Engineer: The target is a type II toxin-antitoxin system HicA family toxin.

Target sequence: MLRPLPYREVRRKLEAAGFVFYSQKGSHVKFIRKDGGNIRTVIVPAHKEIAVGTLRSILRQAGIAPEDFNEL

Starting minibinder sequence: SRERREALADLRYLLSLAKDALATLESGRPDREFIRDAVQVAKQNLKQVPDVGPEAAELRRQVEAIVAFLEAN

Backbone model:
Amino acid sequence: MLRPLPYREVRRKLEAAGFVFYSQKGSHVKFIRKDGGNIRTVIVPAHKEIAVGTLRSILRQAGIAPEDFNEL
Amino acid sequence: SRERREALADLRYLLSLAKDALATLESGRPDREFIRDAVQVAKQNLKQVPDVGPEAAELRRQVEAIVAFLEAN
Repeated sequence: MLRPLPYREVRRKLEAAGFVFYSQKGSHVKFIRKDGGNIRTVIVPAHKEIAVGTLRSILRQAGIAPEDFNEL
Repeated sequence: SRERREALADLRYLLSLAKDALATLESGRPDREFIRDAVQVAKQNLKQVPDVGPEAAELRRQVEAIVAFLEAN
């Protein structure tokens, strides 16, 4: 089950899934992961705490099931 | 409700992202890659946000208006 997480923890989990920091624009941080010949992009708000609804959007972008994300 | 709270949080995230994209578009040095990413994220995620009442509908309209403007410019 997803719950609110600190930005730092979301970043750690995305990095564990192979995403790397790419850039930041305003309050939004872009992470990327190369999937074969494609690039997958995830944009994360640099908030102290990331709400569950926002986290669901992030996981859709990342292509990560909530269950797999919880285990990262 | 939980569904309503989560949908509003998602929509506020998308609106904040769209506003950052608009800000760079209107700057002297637009970041076109960021704008493209923001538009793609907003369009894909708006499809998944449930209709949870008038506050959500208003946020959705705002996101959609900014996205339309970004796509036209």

Analyst: Every structure and every effect on binding discussed here is a computed prediction, not a measurement.

Engineer: The first design swaps binder Ser16 to Gln, in helix 1. What happens?

Analyst: Predicted binding is much weaker. Serine only grazes target Ser27 and His28, and with glutamine the complex cannot be placed reliably, so there are no new contacts to interpret. A longer side chain may be hard to fit here. The starting design remains the parent sequence, on which the next swap is made.

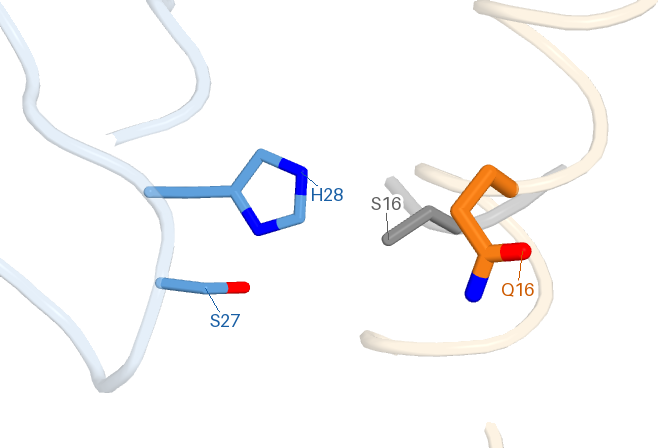
Binder Ser16 to Gln beside target Ser27 and His28, with the old side chain gray, the new one orange and target residues blue. Dashes in these pictures mark polar contacts in a single prediction; the text follows the consensus of the predictions, so the two can differ.

Engineer: What about binder Asp10 to Glu, in the same helix?

Analyst: Predicted affinity increases greatly. Both acids rest against target Gly53 and form a salt bridge with target Arg60, but glutamate also reaches target Ser57. The charge is unchanged, so the gain may come from the extra methylene, which adds nonpolar surface and gives the carboxylate more freedom to settle. Glu10 joins the parent sequence.

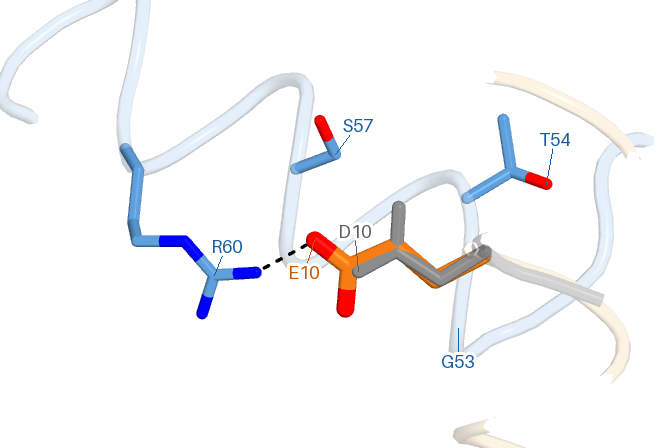
Binder Asp10 to Glu, with target Gly53, Thr54, Ser57 and Arg60.

Engineer: How does binder Ser16 to Tyr fare?

Analyst: Predicted affinity is far lower, so serine stays. Where serine just brushes target His28, tyrosine lies against target Ser27, His28 and His47 and hydrogen bonds to that Ser27. Those added contacts don't explain the loss, though accommodating the ring may carry a cost.

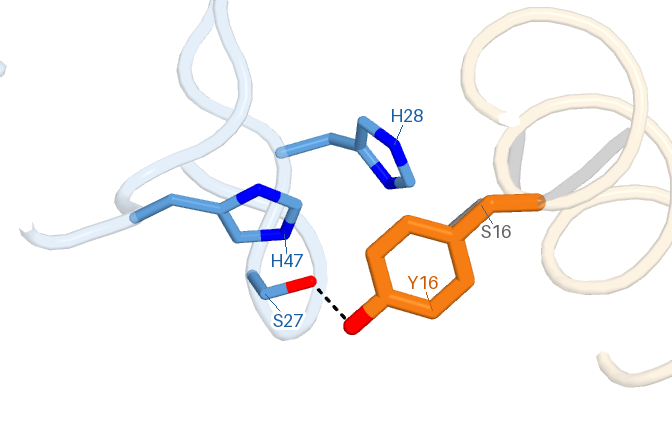
Binder Ser16 to Tyr, with target Ser27, His28 and His47.

Engineer: And Arg2 to Met, near the binder's N-terminus?

Analyst: Predicted binding is about the same. Arginine touches target Met1 and sits near the like charge of target Arg56, while methionine makes no lasting contact. Relieving the repulsion may offset the lost contact, or both may matter little. The parent sequence keeps Arg2.

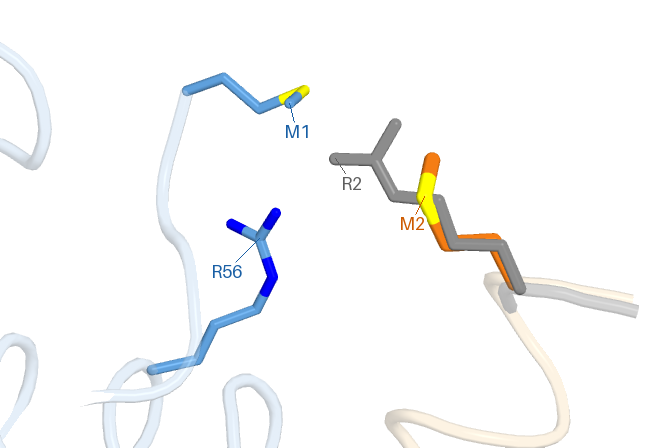
Binder Arg2 to Met, with target Met1 and Arg56.

Engineer: One turn along helix 1, what does binder Glu6 to Tyr do?

Analyst: It leaves predicted affinity essentially unchanged and isn't kept. Glutamate touches target Val52 and forms a salt bridge with target Arg56, whereas tyrosine leans on both. Binder Glu3 picks up the salt bridge, which suggests that a neighboring acid can cover for the missing one.

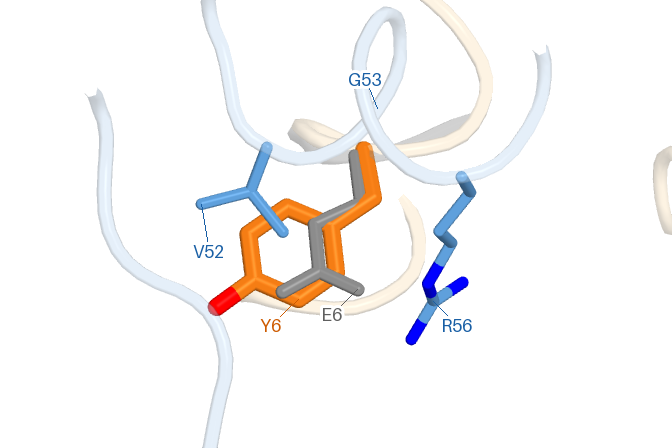
Binder Glu6 to Tyr, with target Val52, Gly53 and Arg56.

Engineer: Over in helix 2, what comes of binder Asn45 to Arg?

Analyst: Predicted affinity holds level. Asparagine hydrogen bonds to target Ser57 and Arg60. Arginine still touches that serine, but bonds to target Gln61 and the backbone of target Ile43. Meanwhile, binder Tyr13 loses its own bond to that backbone, and binder Glu10 leaves target Gly53 and Arg60 for target Thr54. The gains and losses appear to cancel, and Asn45 stays.

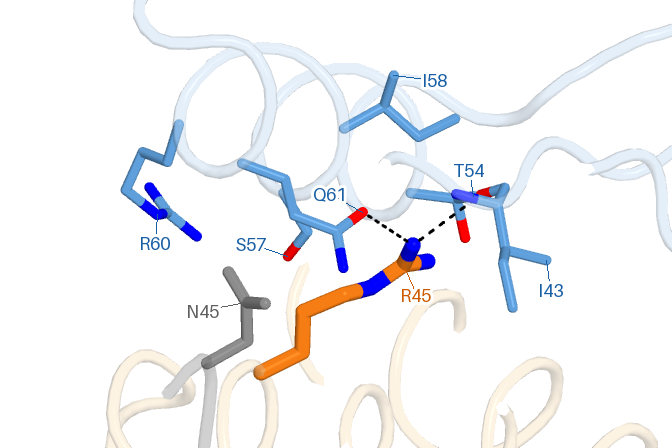
Binder Asn45 to Arg, with target Ile43, Thr54, Ser57, Ile58, Arg60 and Gln61.

Engineer: What follows from binder Glu10 to Lys?

Analyst: Predicted binding is far weaker, and the parent sequence keeps Glu10. Lysine maintains contact with target Ser57 but loses target Gly53 and the salt bridge to target Arg60. Placing a positive charge near that arginine is probably unfavorable. A new backbone hydrogen bond from binder Ala9 to target Thr54 doesn't make up the difference.

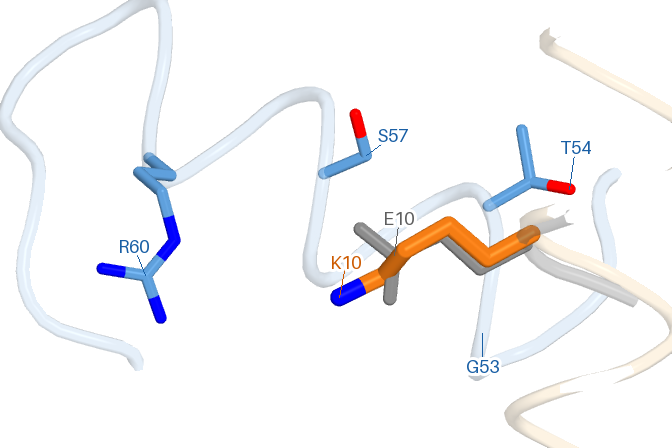
Binder Glu10 to Lys, with target Gly53, Thr54, Ser57 and Arg60.

Engineer: How about binder Asn45 to His?

Analyst: Predicted affinity decreases sharply, so the swap is dropped. Histidine keeps the hydrogen bond to target Ser57 and sits against target Arg60 and Gln61, but lacks asparagine's hydrogen bond to that arginine. The rigid ring may be unable to find replacement bonds as the flexible arginine does at this position.

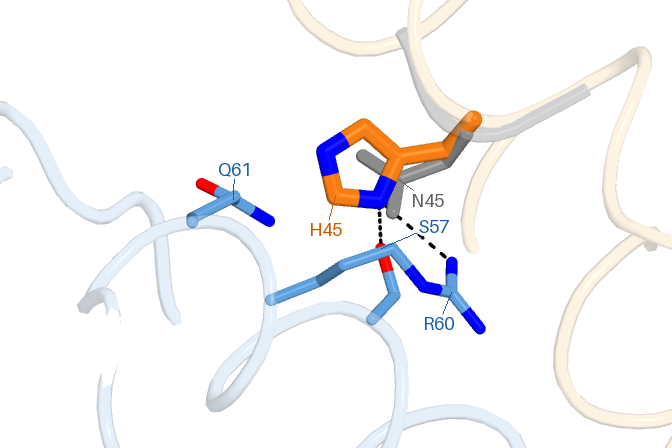
Binder Asn45 to His, with target Ser57, Arg60 and Gln61.

Engineer: What does binder Thr24 to Glu give, toward the end of helix 1?

Analyst: Stronger predicted binding. Threonine has no consistent contact with the target, while glutamate lies along target Lys25 and forms a salt bridge with it. The longer side chain plausibly helps by spanning the gap. Elsewhere, binder Asp37 gains contact with target Thr41, and binder Phe34 loses target His28. Glu24 is carried into the parent sequence.

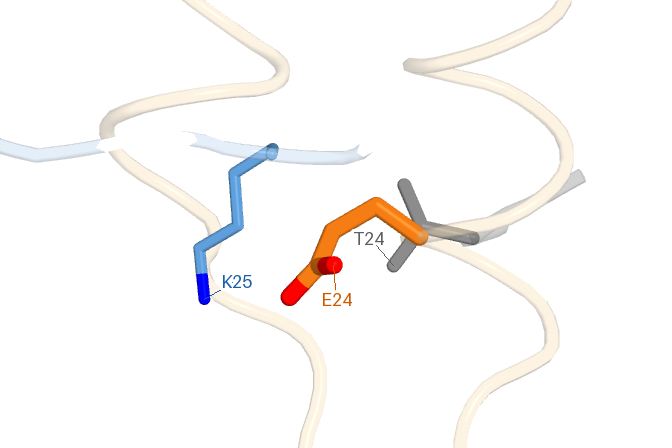
Binder Thr24 to Glu, with target Lys25.

Engineer: And the design with binder Ser16 to Phe?

Analyst: Its predicted affinity is lower, so Ser16 stays. Serine skims target Ser27 and His28, whereas the ring presses on both and on target His47. Target His28 also loses contact with binder Tyr13 and regains binder Phe34. With glutamine, tyrosine and phenylalanine all losing ground, this site seems to prefer a small residue.

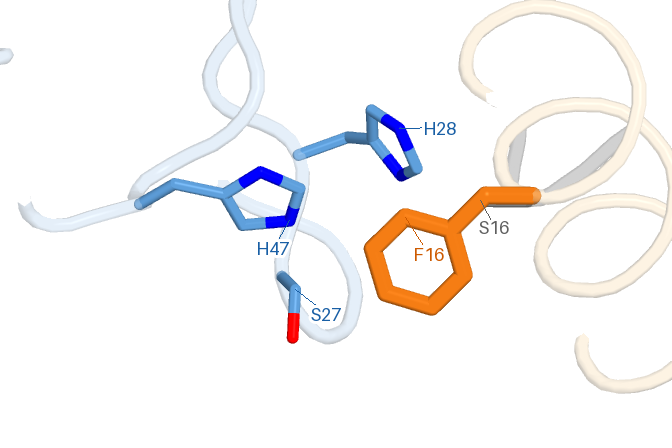
Binder Ser16 to Phe, with target Ser27, His28 and His47.

Engineer: What is the effect of binder Glu10 to Val?

Analyst: Predicted binding hardly changes. Valine keeps the contact with target Gly53 but gives up target Ser57 and the salt bridge to target Arg60. Binder Tyr13 and Asn45 also stop resting on that serine. The salt bridge therefore looks dispensable, perhaps because nonpolar contact with the glycine compensates. The parent sequence retains Glu10.

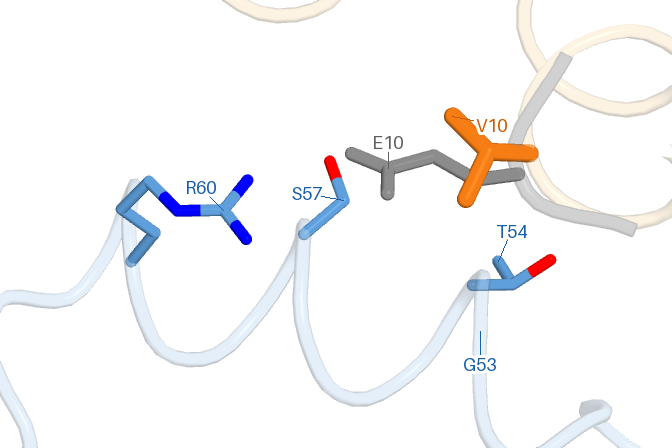
Binder Glu10 to Val, with target Gly53, Thr54, Ser57 and Arg60.

Engineer: And binder Glu10 to Asp, which restores the starting residue?

Analyst: Predicted affinity is much lower, and glutamate stays. Aspartate holds on to target Gly53 and the bridge to target Arg60, losing target Ser57. Valine loses that serine without penalty, so contacts alone don't explain this. Aspartate's poor helix propensity, or the cost of partly burying a charge on such a short side chain, could be responsible.

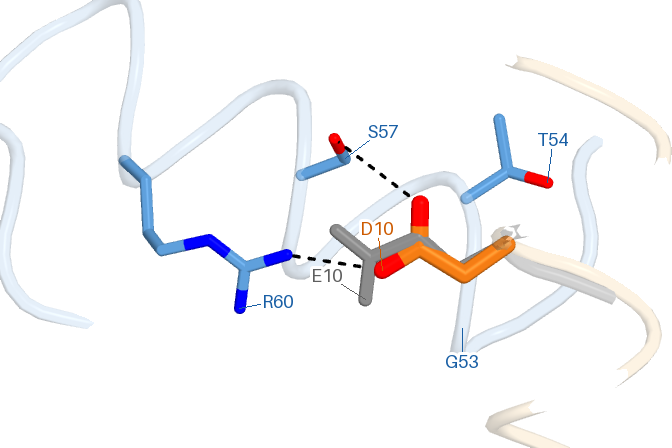
Binder Glu10 to Asp, with target Gly53, Thr54, Ser57 and Arg60.

Engineer: In helix 2, how does binder Asp37 to His turn out?

Analyst: Predicted binding becomes much weaker. Both side chains touch target Thr41, but only aspartate forms a salt bridge with target Lys30. Histidine is mostly neutral, so the missing charge pair is the likely cause. Asp37 remains in the parent sequence.

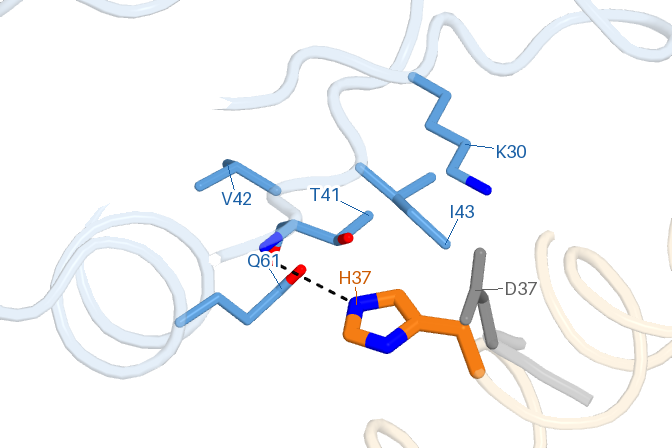
Binder Asp37 to His, with target Lys30, Thr41, Val42, Ile43 and Gln61.

Engineer: What happens with binder Glu24 to Gln?

Analyst: There is no appreciable change in predicted affinity. Glutamine still lies along target Lys25, without the salt bridge, and binder Phe34 regains target His28. Since glutamine and glutamate are similar in length, the advantage over threonine may owe more to reach than to charge. Glu24 stays.

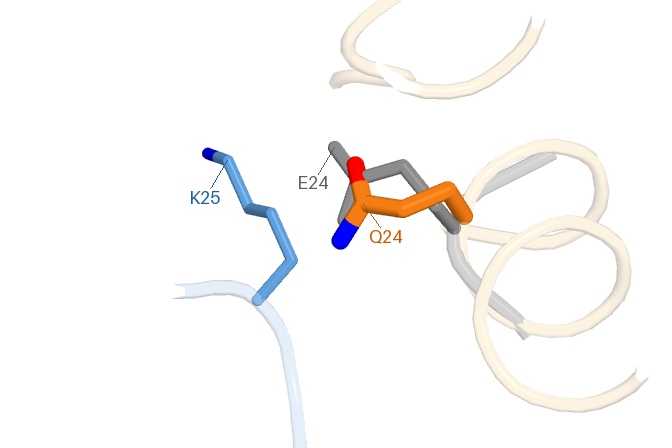
Binder Glu24 to Gln, with target Lys25.

Engineer: How about binder Asn45 to Glu?

Analyst: Predicted affinity is higher, and Glu45 enters the parent sequence. It preserves the hydrogen bond to target Ser57, replaces the one to target Arg60 with a salt bridge, and nestles against both residues and target Gln61. Hydrogen bonds also appear between binder Glu10 and target Ser57, and between the binder's Ala9 backbone and target Thr54. A flexible acid seems to suit this polar patch, although arginine's tolerance here suggests that charge isn't the whole explanation.

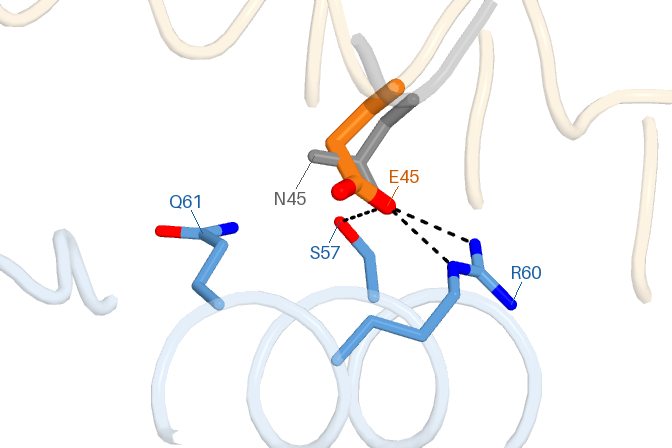
Binder Asn45 to Glu, with target Ser57, Arg60 and Gln61.

Engineer: A turn further along helix 2, what does binder Gln48 to Asp do?

Analyst: Predicted binding stays much as it is. Both residues touch target Arg60, and aspartate adds a salt bridge. That arginine already pairs with binder Glu10 and Glu45, so another acid may have little to offer. The parent sequence keeps Gln48.

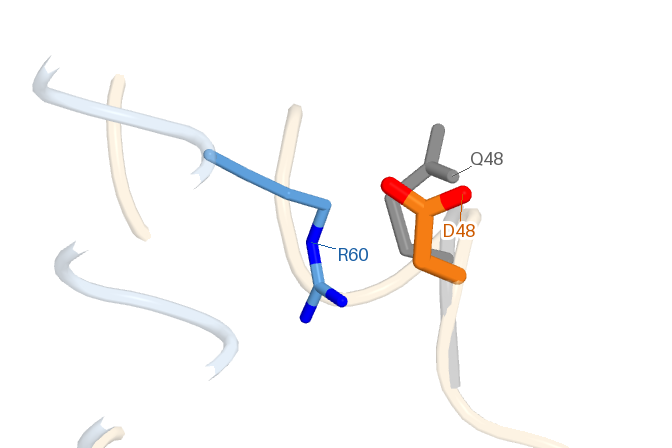
Binder Gln48 to Asp, with target Arg60.

Engineer: And binder Arg2 to Glu?

Analyst: Predicted affinity is about equal, and the swap isn't adopted. Arginine only brushes target Met1 in this parent sequence, and glutamate finds no stable partner. Positive, neutral and negative side chains fare alike here, which suggests that the position lies at the fringe of the interface.

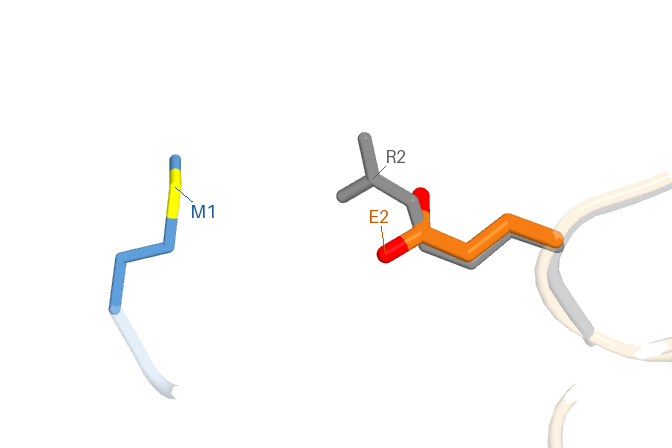
Binder Arg2 to Glu, with target Met1.

Engineer: Which design comes out best overall?

Analyst: The one combining binder Asp10 to Glu, Thr24 to Glu and Asn45 to Glu. Its predicted binding is much stronger than the starting design's, and its interface is modelled with confidence.

Final sequence: SRERREALAELRYLLSLAKDALAELESGRPDREFIRDAVQVAKQELKQVPDVGPEAAELRRQVEAIVAFLEAN

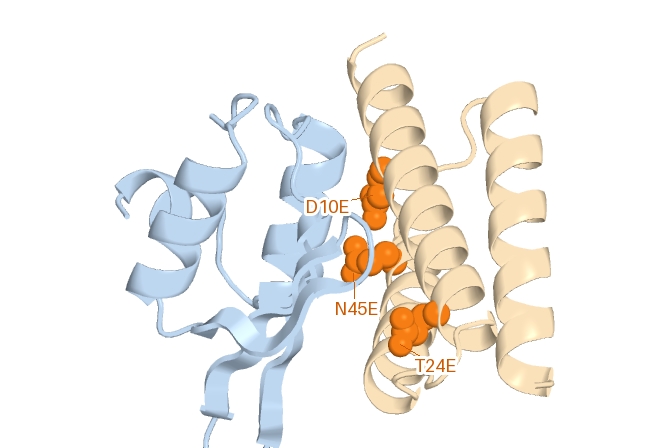
The whole final complex, with the target pale blue, the binder pale orange and the side chains that differ from the start as orange spheres.

Engineer: So what does this target want from a binder?

Analyst: The predictions favor acidic and polar side chains that reach the target's Lys25, Lys30, Arg56 and Arg60, arranged around a more hydrophobic center. In that center, binder Tyr13 lies against target His28, Pro45, Thr54 and Ser57, and hydrogen bonds to the target's Gln61 and Ile43 backbone. Binder Leu17 and Val41 cover target Ile43, while binder Asp20 bonds to target Ser27 and His28 nearby. None of these is swapped, so their importance is inferred from contacts alone.

Among the binder positions tested, the predictions favor glutamate or valine at 10, a long polar residue such as glutamate or glutamine at 24, aspartate at 37 facing target Lys30, glutamate at 45 facing target Ser57 and Arg60, and the small serine at 16. Binder positions 2, 6 and 48 tolerate the swaps tried.

They disfavor bulk at binder position 16, aspartate or lysine at 10, and histidine at 37 or 45. Extra contacts or salt bridges don't by themselves raise predicted affinity, so a side chain's length and shape deserve as much attention as its charge.